# Side-chain preferences at an antibody interface with a DUF7344 protein

The target was a DUF7344 domain-containing protein from unclassified Candidatus Nanohaloarchaea, possibly one domain of the full protein: MSLDDTLRLLADEKRRDMLYALEKSDSDSFTYSEVIDALREGGEEMEDYRERLRLEMSHVHLPKMEVNGVVDYDESSEVITYESNEEIRELLGFVEELD

The starting binder was an antibody Fv: VH: QVQLQESGPGLVKPSETLSLTCTVSGGSISISFYDWGWIRQPPGKGLEWIGSIGRFGVTYYNPSLKSRVTISVDTSKNQFSLKMNSMTAADTAVYYCARARFRYDEDTDELSSPSFDYWGQGTLVTVSS VL: QSALTQPPSVSGAPGQRVAISCTGSSANIGGGNDVHWYQQLPRTAPKLLIYGNDQRPSGVPDRFSGSQSGTSASLVITGLQPEDEADYFCQSFKDAGTLSVFGTGTKVTVL

The predicted pose of the binder on its target:
Amino acid sequence: MSLDDTLRLLADEKRRDMLYALEKSDSDSFTYSEVIDALREGGEEMEDYRERLRLEMSHVHLPKMEVNGVVDYDESSEVITYESNEEIRELLGFVEELD
Amino acid sequence: QVQLQESGPGLVKPSETLSLTCTVSGGSISISFYDWGWIRQPPGKGLEWIGSIGRFGVTYYNPSLKSRVTISVDTSKNQFSLKMNSMTAADTAVYYCARARFRYDEDTDELSSPSFDYWGQGTLVTVSS
Amino acid sequence: QSALTQPPSVSGAPGQRVAISCTGSSANIGGGNDVHWYQQLPRTAPKLLIYGNDQRPSGVPDRFSGSQSGTSASLVITGLQPEDEADYFCQSFKDAGTLSVFGTGTKVTVL
Repeated sequence: MSLDDTLRLLADEKRRDMLYALEKSDSDSFTYSEVIDALREGGEEMEDYRERLRLEMSHVHLPKMEVNGVVDYDESSEVITYESNEEIRELLGFVEELD
Repeated sequence: QVQLQESGPGLVKPSETLSLTCTVSGGSISISFYDWGWIRQPPGKGLEWIGSIGRFGVTYYNPSLKSRVTISVDTSKNQFSLKMNSMTAADTAVYYCARARFRYDEDTDELSSPSFDYWGQGTLVTVSS
Repeated sequence: QSALTQPPSVSGAPGQRVAISCTGSSANIGGGNDVHWYQQLPRTAPKLLIYGNDQRPSGVPDRFSGSQSGTSASLVITGLQPEDEADYFCQSFKDAGTLSVFGTGTKVTVL
């Protein structure tokens, strides 16, 4: 994955929040509901915001992460696997240190 | 061209489960900017959305029907299905499957509300003893 | 179930203009959700007529137009033709666009 592809992937706050949550999880395999639930650990959210987030995650964010090889989706089991890589971890670390 | 076709029984006994399948041809069911929906229309009445399913196994259901509806996908057959438990005479309707299309604008970061741009021909399901 | 409210019927002579209202609330149209419109000719499946409040799919004549304001939407048919005799349904959404809701339907009669 190129640096430009990585930077584009990290250019969205919601994608960064998801990646932070997935990196900190004890598991690398998730259902869709588990991915959404991982974002709750960042605080309470309005019901409408959460429902909008569900639409965007399934139609925008997860597809972009899949195309870049950051997640893999198995259609038959409906399992999402997070494919952590060092470039993502390092750049997330730098972004997290910025206030 | 994408085509959708409903299949299943035309007659269901009261209290039994309706099972319908929609076969998609001319395009893949596993495309992230499409959801796949079921809509019904009682004879002489309006349209009622039952539910939709998208990629990643994400489902949305009409709250009034949620307790007895399940929608699923079989990607190997390019099909999605509806199961509705505890059928009554009030469930007699034409059942449609349809493709729900989302549009995403990268410049504004806006995801559109989905429109049902392709519909099956519909199948009449009668609930009668 | 809560539906969007439409007049049960409207009528007009050929060449005239008719308007169909779709009345919602802050929970649906008024919550920033798009309105779509469908035409259902007798004994056929619905067909997408207008999406995103005011956009026409390819093949839909420009005598069909949509608009949205506040908690309501409107479909206008100008130059009414006999083949426009059909049922028309609006659609919007609840819960931030995740739950679809249809209007009650309007029968257009061409006199």

The site centered on the target's helical stretch from E51 to E66, flanked by Y32, the strand residues Y73, E78 and I80, and the loop residue E75. Numbering is sequential along each chain, and antibody residues are marked heavy-chain or light-chain. All structures were modeled, and every verdict on binding was predicted from them rather than measured. Each mutant was built on and compared with the reference, the best design up to that point.

## The CDR loops around the target helix

The first mutant combined heavy-chain F33→V and G57→A with light-chain T98→Y. The phenylalanine had grazed target H59, the glycine had brushed target Y73 and E78, and the threonine had rested on target E51 and L55. The calculation favored this mutant, and it became the reference. The valine remained marginal, the alanine met target E78, and the tyrosine lay against target L55. Heavy-chain T59 gained a backbone hydrogen bond to target R54, while heavy-chain R55 lost its packing with target Y73. No single substitution could be credited.

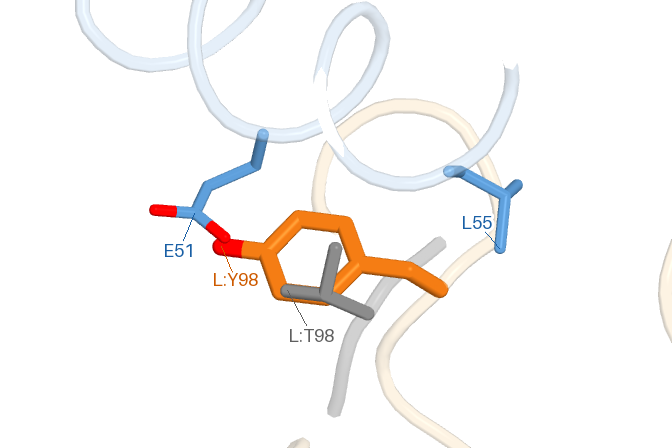
Light-chain T98→Y near target E51 and L55, with the old side chain in gray, the new one in orange and target residues in blue. The close-ups each come from a single predicted structure, whose polar contacts are dashed; the description keeps to bonds found in a majority of the models.

Heavy-chain R55→T replaced a CDR-H2 arginine that formed salt bridges with target E66 and E75. The predicted effect was strongly negative. Threonine only skimmed target S58, and was presumably too short to reach the glutamates, besides lacking the charge to pair with them.

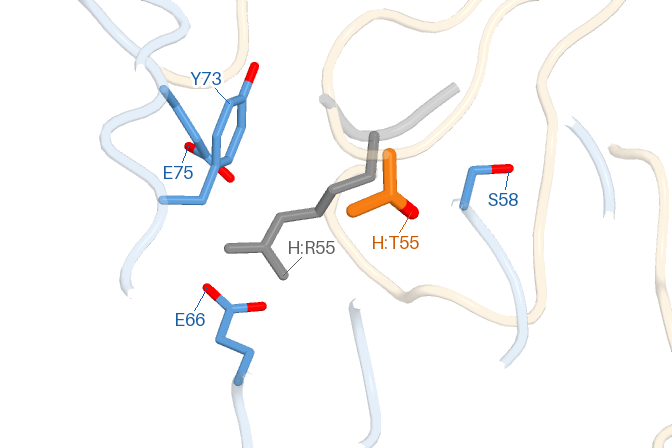
Heavy-chain R55→T with target S58, E66, Y73 and E75.

In CDR-L3, light-chain Y98→N exchanged the ring lying against target L55 for a small amide. The prediction was essentially unchanged, and the reference was kept. Asparagine made no lasting contact, and heavy-chain S32 lost its backbone hydrogen bond to target H59. New contacts from heavy-chain D35 and Y60 to that histidine may have compensated.

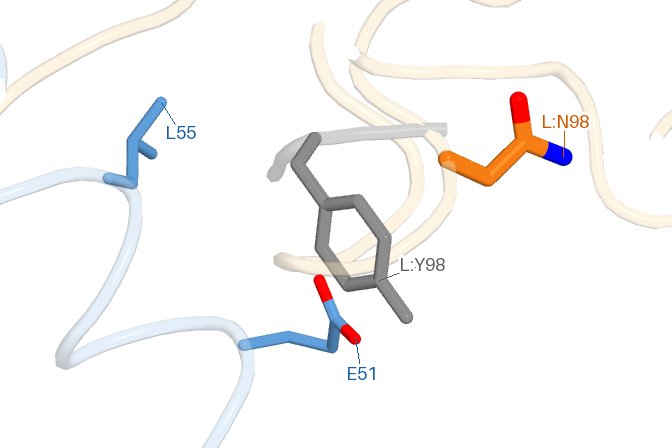
Light-chain Y98→N with target E51 and L55.

Heavy-chain R55→V put a branched hydrocarbon in place of the arginine bridging target E66 and E75. This was expected to hurt considerably. Valine held no stable contact with the target, and the unpaired glutamates again offered the likeliest explanation.

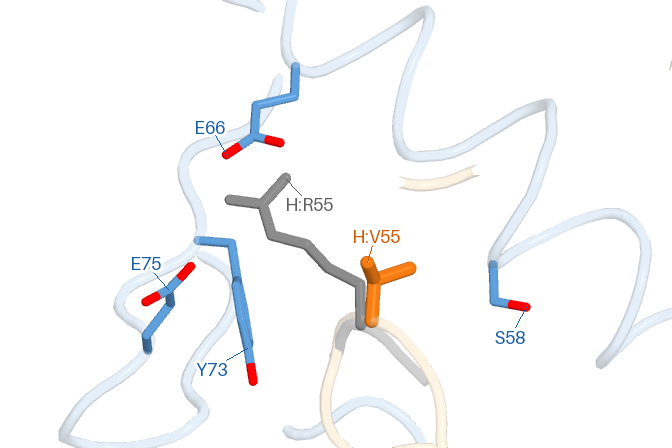
Heavy-chain R55→V with target S58, E66, Y73 and E75.

In CDR-H3, heavy-chain F102→D altered a residue that sat against target L55 and H59. The calculation heavily disfavored it. Aspartate did not engage the target, and the pose shifted: heavy-chain S32 and Y104 lost their hold on the helix, although heavy-chain D109 found a salt bridge with target K64. A small, charged group was probably a poor substitute for a ring covering a leucine.

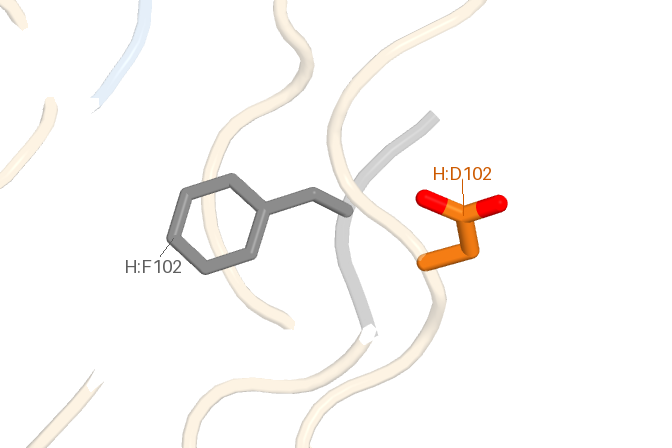
Heavy-chain F102→D, with the old binder laid onto the new pose and no target residue near enough to draw.

The next mutant carried heavy-chain S30→D, D35→Y and Y104→F. The serine had hydrogen-bonded to target E75, the aspartate had done so to target H59, and the tyrosine had touched target V60 and K64. The predicted effect was sharply negative, and the complex could not be modeled reliably. Repulsion from target E75 or crowding at H59 was plausible, but the causes could not be separated.

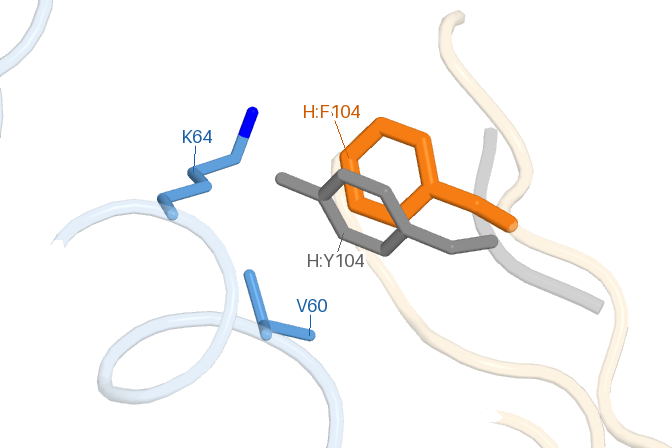
Heavy-chain Y104→F near target V60 and K64, with the mutant laid onto the reference pose.

## CDR-H2 and the patch around target Y73

Heavy-chain F56→Y added a hydroxyl to a ring nestled among target Y32, S58, L62, P63, Y73 and I80. The substitution was expected to help and was carried into the reference. Tyrosine kept all that packing and added a hydrogen bond to target E66, while heavy-chain R55 regained contact with target Y73. The hydroxyl apparently reached a polar partner at the rim of a largely hydrophobic pocket without dislodging the ring.

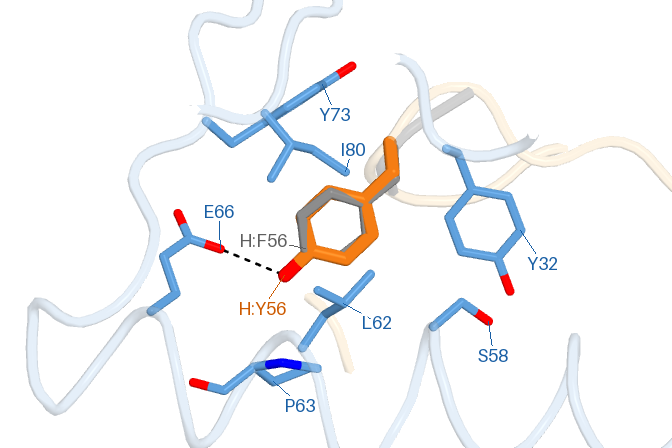
Heavy-chain F56→Y among target Y32, S58, L62, P63, E66, Y73 and I80.

Heavy-chain R55→Y removed the arginine that now lay along target Y73 as well as pairing with E66 and E75. It was disfavored by the calculation. Tyrosine retained the Y73 contact and hydrogen-bonded to E66, but the salt bridges were gone. That partial replacement may explain why the penalty was milder than with threonine or valine.

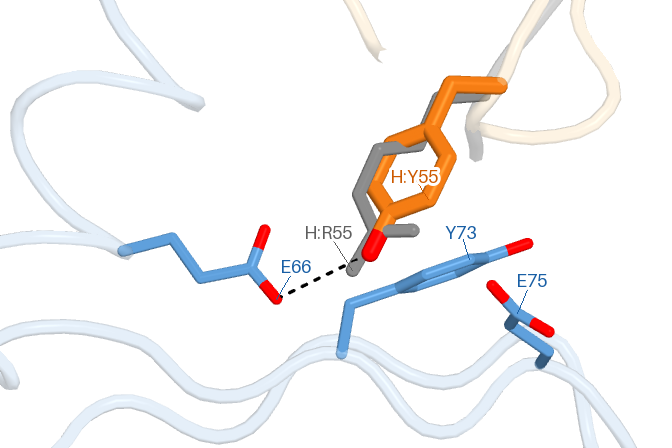
Heavy-chain R55→Y with target E66, Y73 and E75.

Heavy-chain S32→V, R55→W and T59→E were made together. The serine had touched target P63 and made a backbone hydrogen bond to H59, the arginine had engaged target E66, Y73 and E75, and the threonine had a backbone hydrogen bond to target R54. A large negative effect was predicted. Valine kept only the P63 contact, and glutamate preserved the bond to R54. Tryptophan lay against Y73 and E75 and hydrogen-bonded to E66, while heavy-chain T75 lost a hydrogen bond to target E75. The missing salt bridges probably contributed, though their share was unknown.

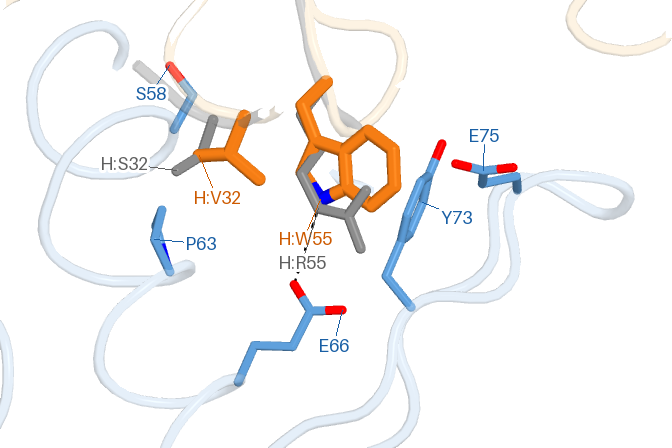
Heavy-chain R55→W and S32→V with target S58, P63, E66, Y73 and E75.

Another mutant joined heavy-chain S32→L, R55→E and Y56→V, altering the serine beside target H59 and P63, the arginine between the glutamates, and the tyrosine in the pocket. It was strongly disfavored, and no trustworthy arrangement of the complex emerged. Placing an acid beside target E66 and E75 and underfilling the pocket were both possible causes.

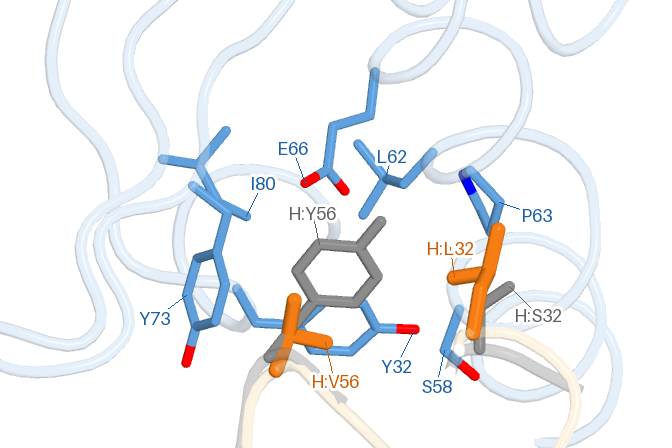
Heavy-chain Y56→V and S32→L near target Y32, S58, L62, P63, E66, Y73 and I80, with the mutant laid onto the reference pose.

Heavy-chain Y56→L, V58→L and F102→Y changed, respectively, the pocket tyrosine, a valine touching target Y32, and the ring over target L55 and H59. The combination was expected to hurt badly. Heavy-chain L56 no longer reached target P63, I80 or E66, whereas heavy-chain L58 added contact with target R54 and heavy-chain Y102 kept its predecessor's partners. Neighboring contacts with target E75 and E78 also disappeared. Poorer filling of the pocket was a reasonable suspect, but was not tested in isolation.

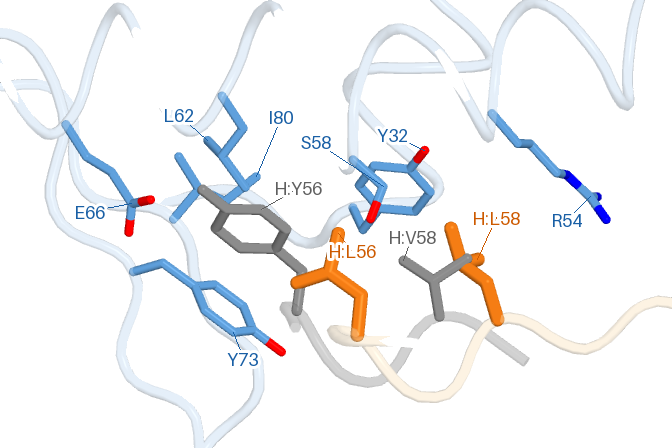
Heavy-chain Y56→L and V58→L with target Y32, R54, S58, L62, E66, Y73 and I80.

## CDR-L3 beside target L55

Light-chain Y98→T restored the starting residue in place of the tyrosine against target L55. The predicted effect was neutral, so the reference stood. Threonine had no persistent partner and heavy-chain S32 lost its contacts, but light-chain F93 now touched target L55 and heavy-chain Y104 reached target K64. This suggested that the first mutant had owed more to its heavy-chain substitutions than to the tyrosine.

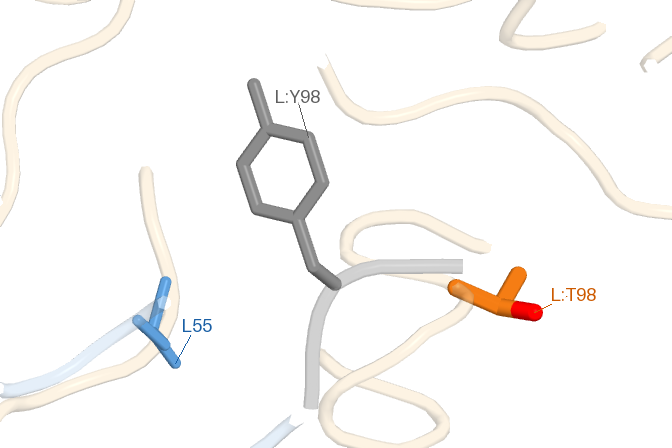
Light-chain Y98→T with target L55.

Light-chain Y98→D replaced the same L55-facing ring with an acid. The calculation was largely indifferent, and the tyrosine stayed. Aspartate formed no sustained contact, heavy-chain D35 and Y60 closed on target H59, and heavy-chain S32 again lost its bond to that histidine. The position seemed peripheral enough for small adjustments elsewhere to absorb a change.

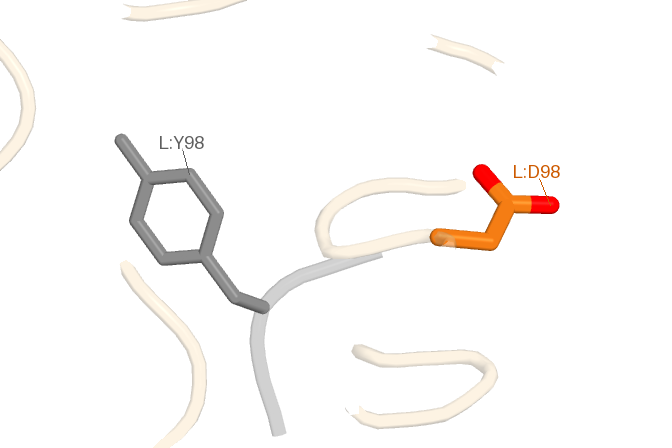
Light-chain Y98→D, with the old binder laid onto the new pose and no target residue within drawing range.

## Contacts along the helix and target Y32

Heavy-chain V58→I lengthened the side chain resting on target Y32. The predicted effect was negative. Isoleucine kept that contact and also touched target S58, so the contacts alone did not explain the loss. Extra hydrocarbon may have been unwelcome beside the serine hydroxyl.

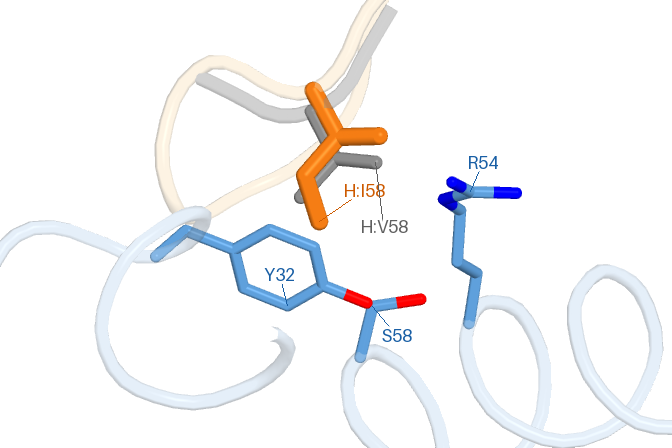
Heavy-chain V58→I with target Y32, R54 and S58.

Heavy-chain V58→D placed a carboxylate at the same position against target Y32. The calculation favored it, and the mutant became the reference. Aspartate maintained the Y32 contact and hydrogen-bonded to target S58, although heavy-chain T75 lost its hydrogen bond to target E75. Taken with isoleucine, this implied that the serine was better served by a hydrogen-bond acceptor than by nonpolar bulk.

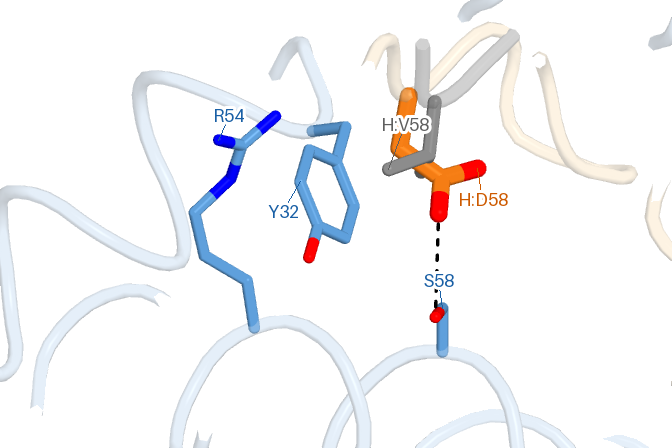
Heavy-chain V58→D with target Y32, R54 and S58.

Heavy-chain L111→F enlarged a CDR-H3 residue that touched target L55, H59 and V60 and made a backbone hydrogen bond to target R52. It was expected to hurt. Phenylalanine kept the packing but lost the hydrogen bond, perhaps because the larger ring pushed the loop's backbone away.

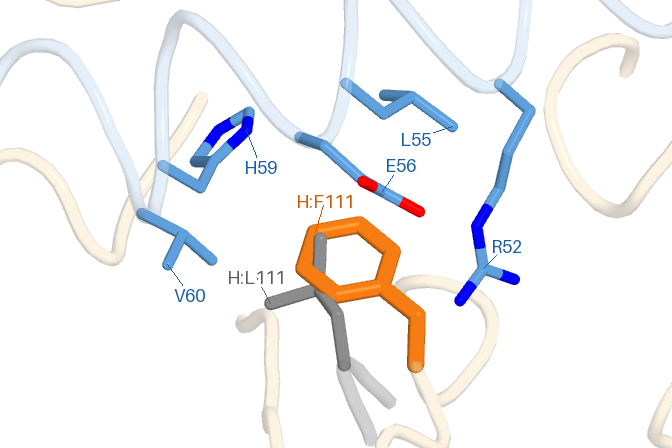
Heavy-chain L111→F with target R52, L55, E56, H59 and V60.

Heavy-chain S32→T, Y56→S and T59→E together altered the serine at target H59 and P63, the pocket tyrosine bonded to target E66, and the threonine bonded to target R54. The calculation disfavored this mutant by a wide margin and could not place it on the target with confidence. Emptying the pocket was a likely contributor, though the other substitutions could not be excluded.

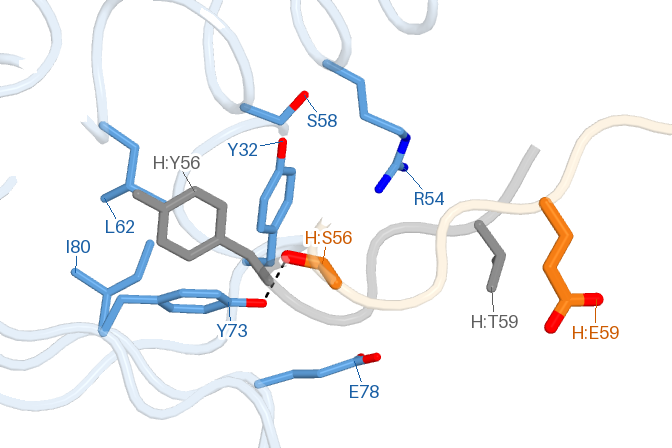
Heavy-chain Y56→S and T59→E near target Y32, R54, S58, L62, Y73, E78 and I80, with the mutant laid onto the reference pose.

## The interface as a whole

The best design overall was the heavy-chain V58→D mutant, which also carried heavy-chain F33→V, F56→Y and G57→A and light-chain T98→Y. Its interface was modeled with confidence, and the calculation favored it greatly over the starting Fv.

Its sequence was: VH: QVQLQESGPGLVKPSETLSLTCTVSGGSISISVYDWGWIRQPPGKGLEWIGSIGRYADTYYNPSLKSRVTISVDTSKNQFSLKMNSMTAADTAVYYCARARFRYDEDTDELSSPSFDYWGQGTLVTVSS VL: QSALTQPPSVSGAPGQRVAISCTGSSANIGGGNDVHWYQQLPRTAPKLLIYGNDQRPSGVPDRFSGSQSGTSASLVITGLQPEDEADYFCQSFKDAGYLSVFGTGTKVTVL

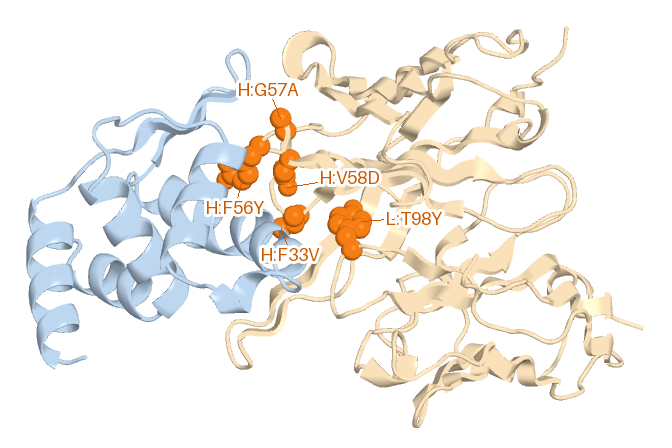
The final complex, with the target in pale blue, the binder in pale orange and side chains that differ from the start as orange spheres.

The predictions favored an interface built around CDR-H2. Target E66 and E75 called for a long, positively charged side chain, supplied by arginine at heavy-chain 55. The pocket lined by target Y32, L62, P63, Y73 and I80 suited an aromatic ring at heavy-chain 56, with tyrosine preferred for its bond to E66. Target S58 was best met by a small hydrogen-bond acceptor, aspartate, at heavy-chain 58. Over target L55 and H59, the calculation preferred phenylalanine to aspartate at heavy-chain 102, and leucine to phenylalanine at heavy-chain 111. Light-chain 98 tolerated aromatic, polar and acidic residues alike.

The substitutions to avoid, by these predictions, were those that removed the charge at heavy-chain 55, put an acid at 102, or added hydrophobic bulk at 58 or 111. Smaller residues at heavy-chain 56 also appeared risky, although they were seen only alongside other changes.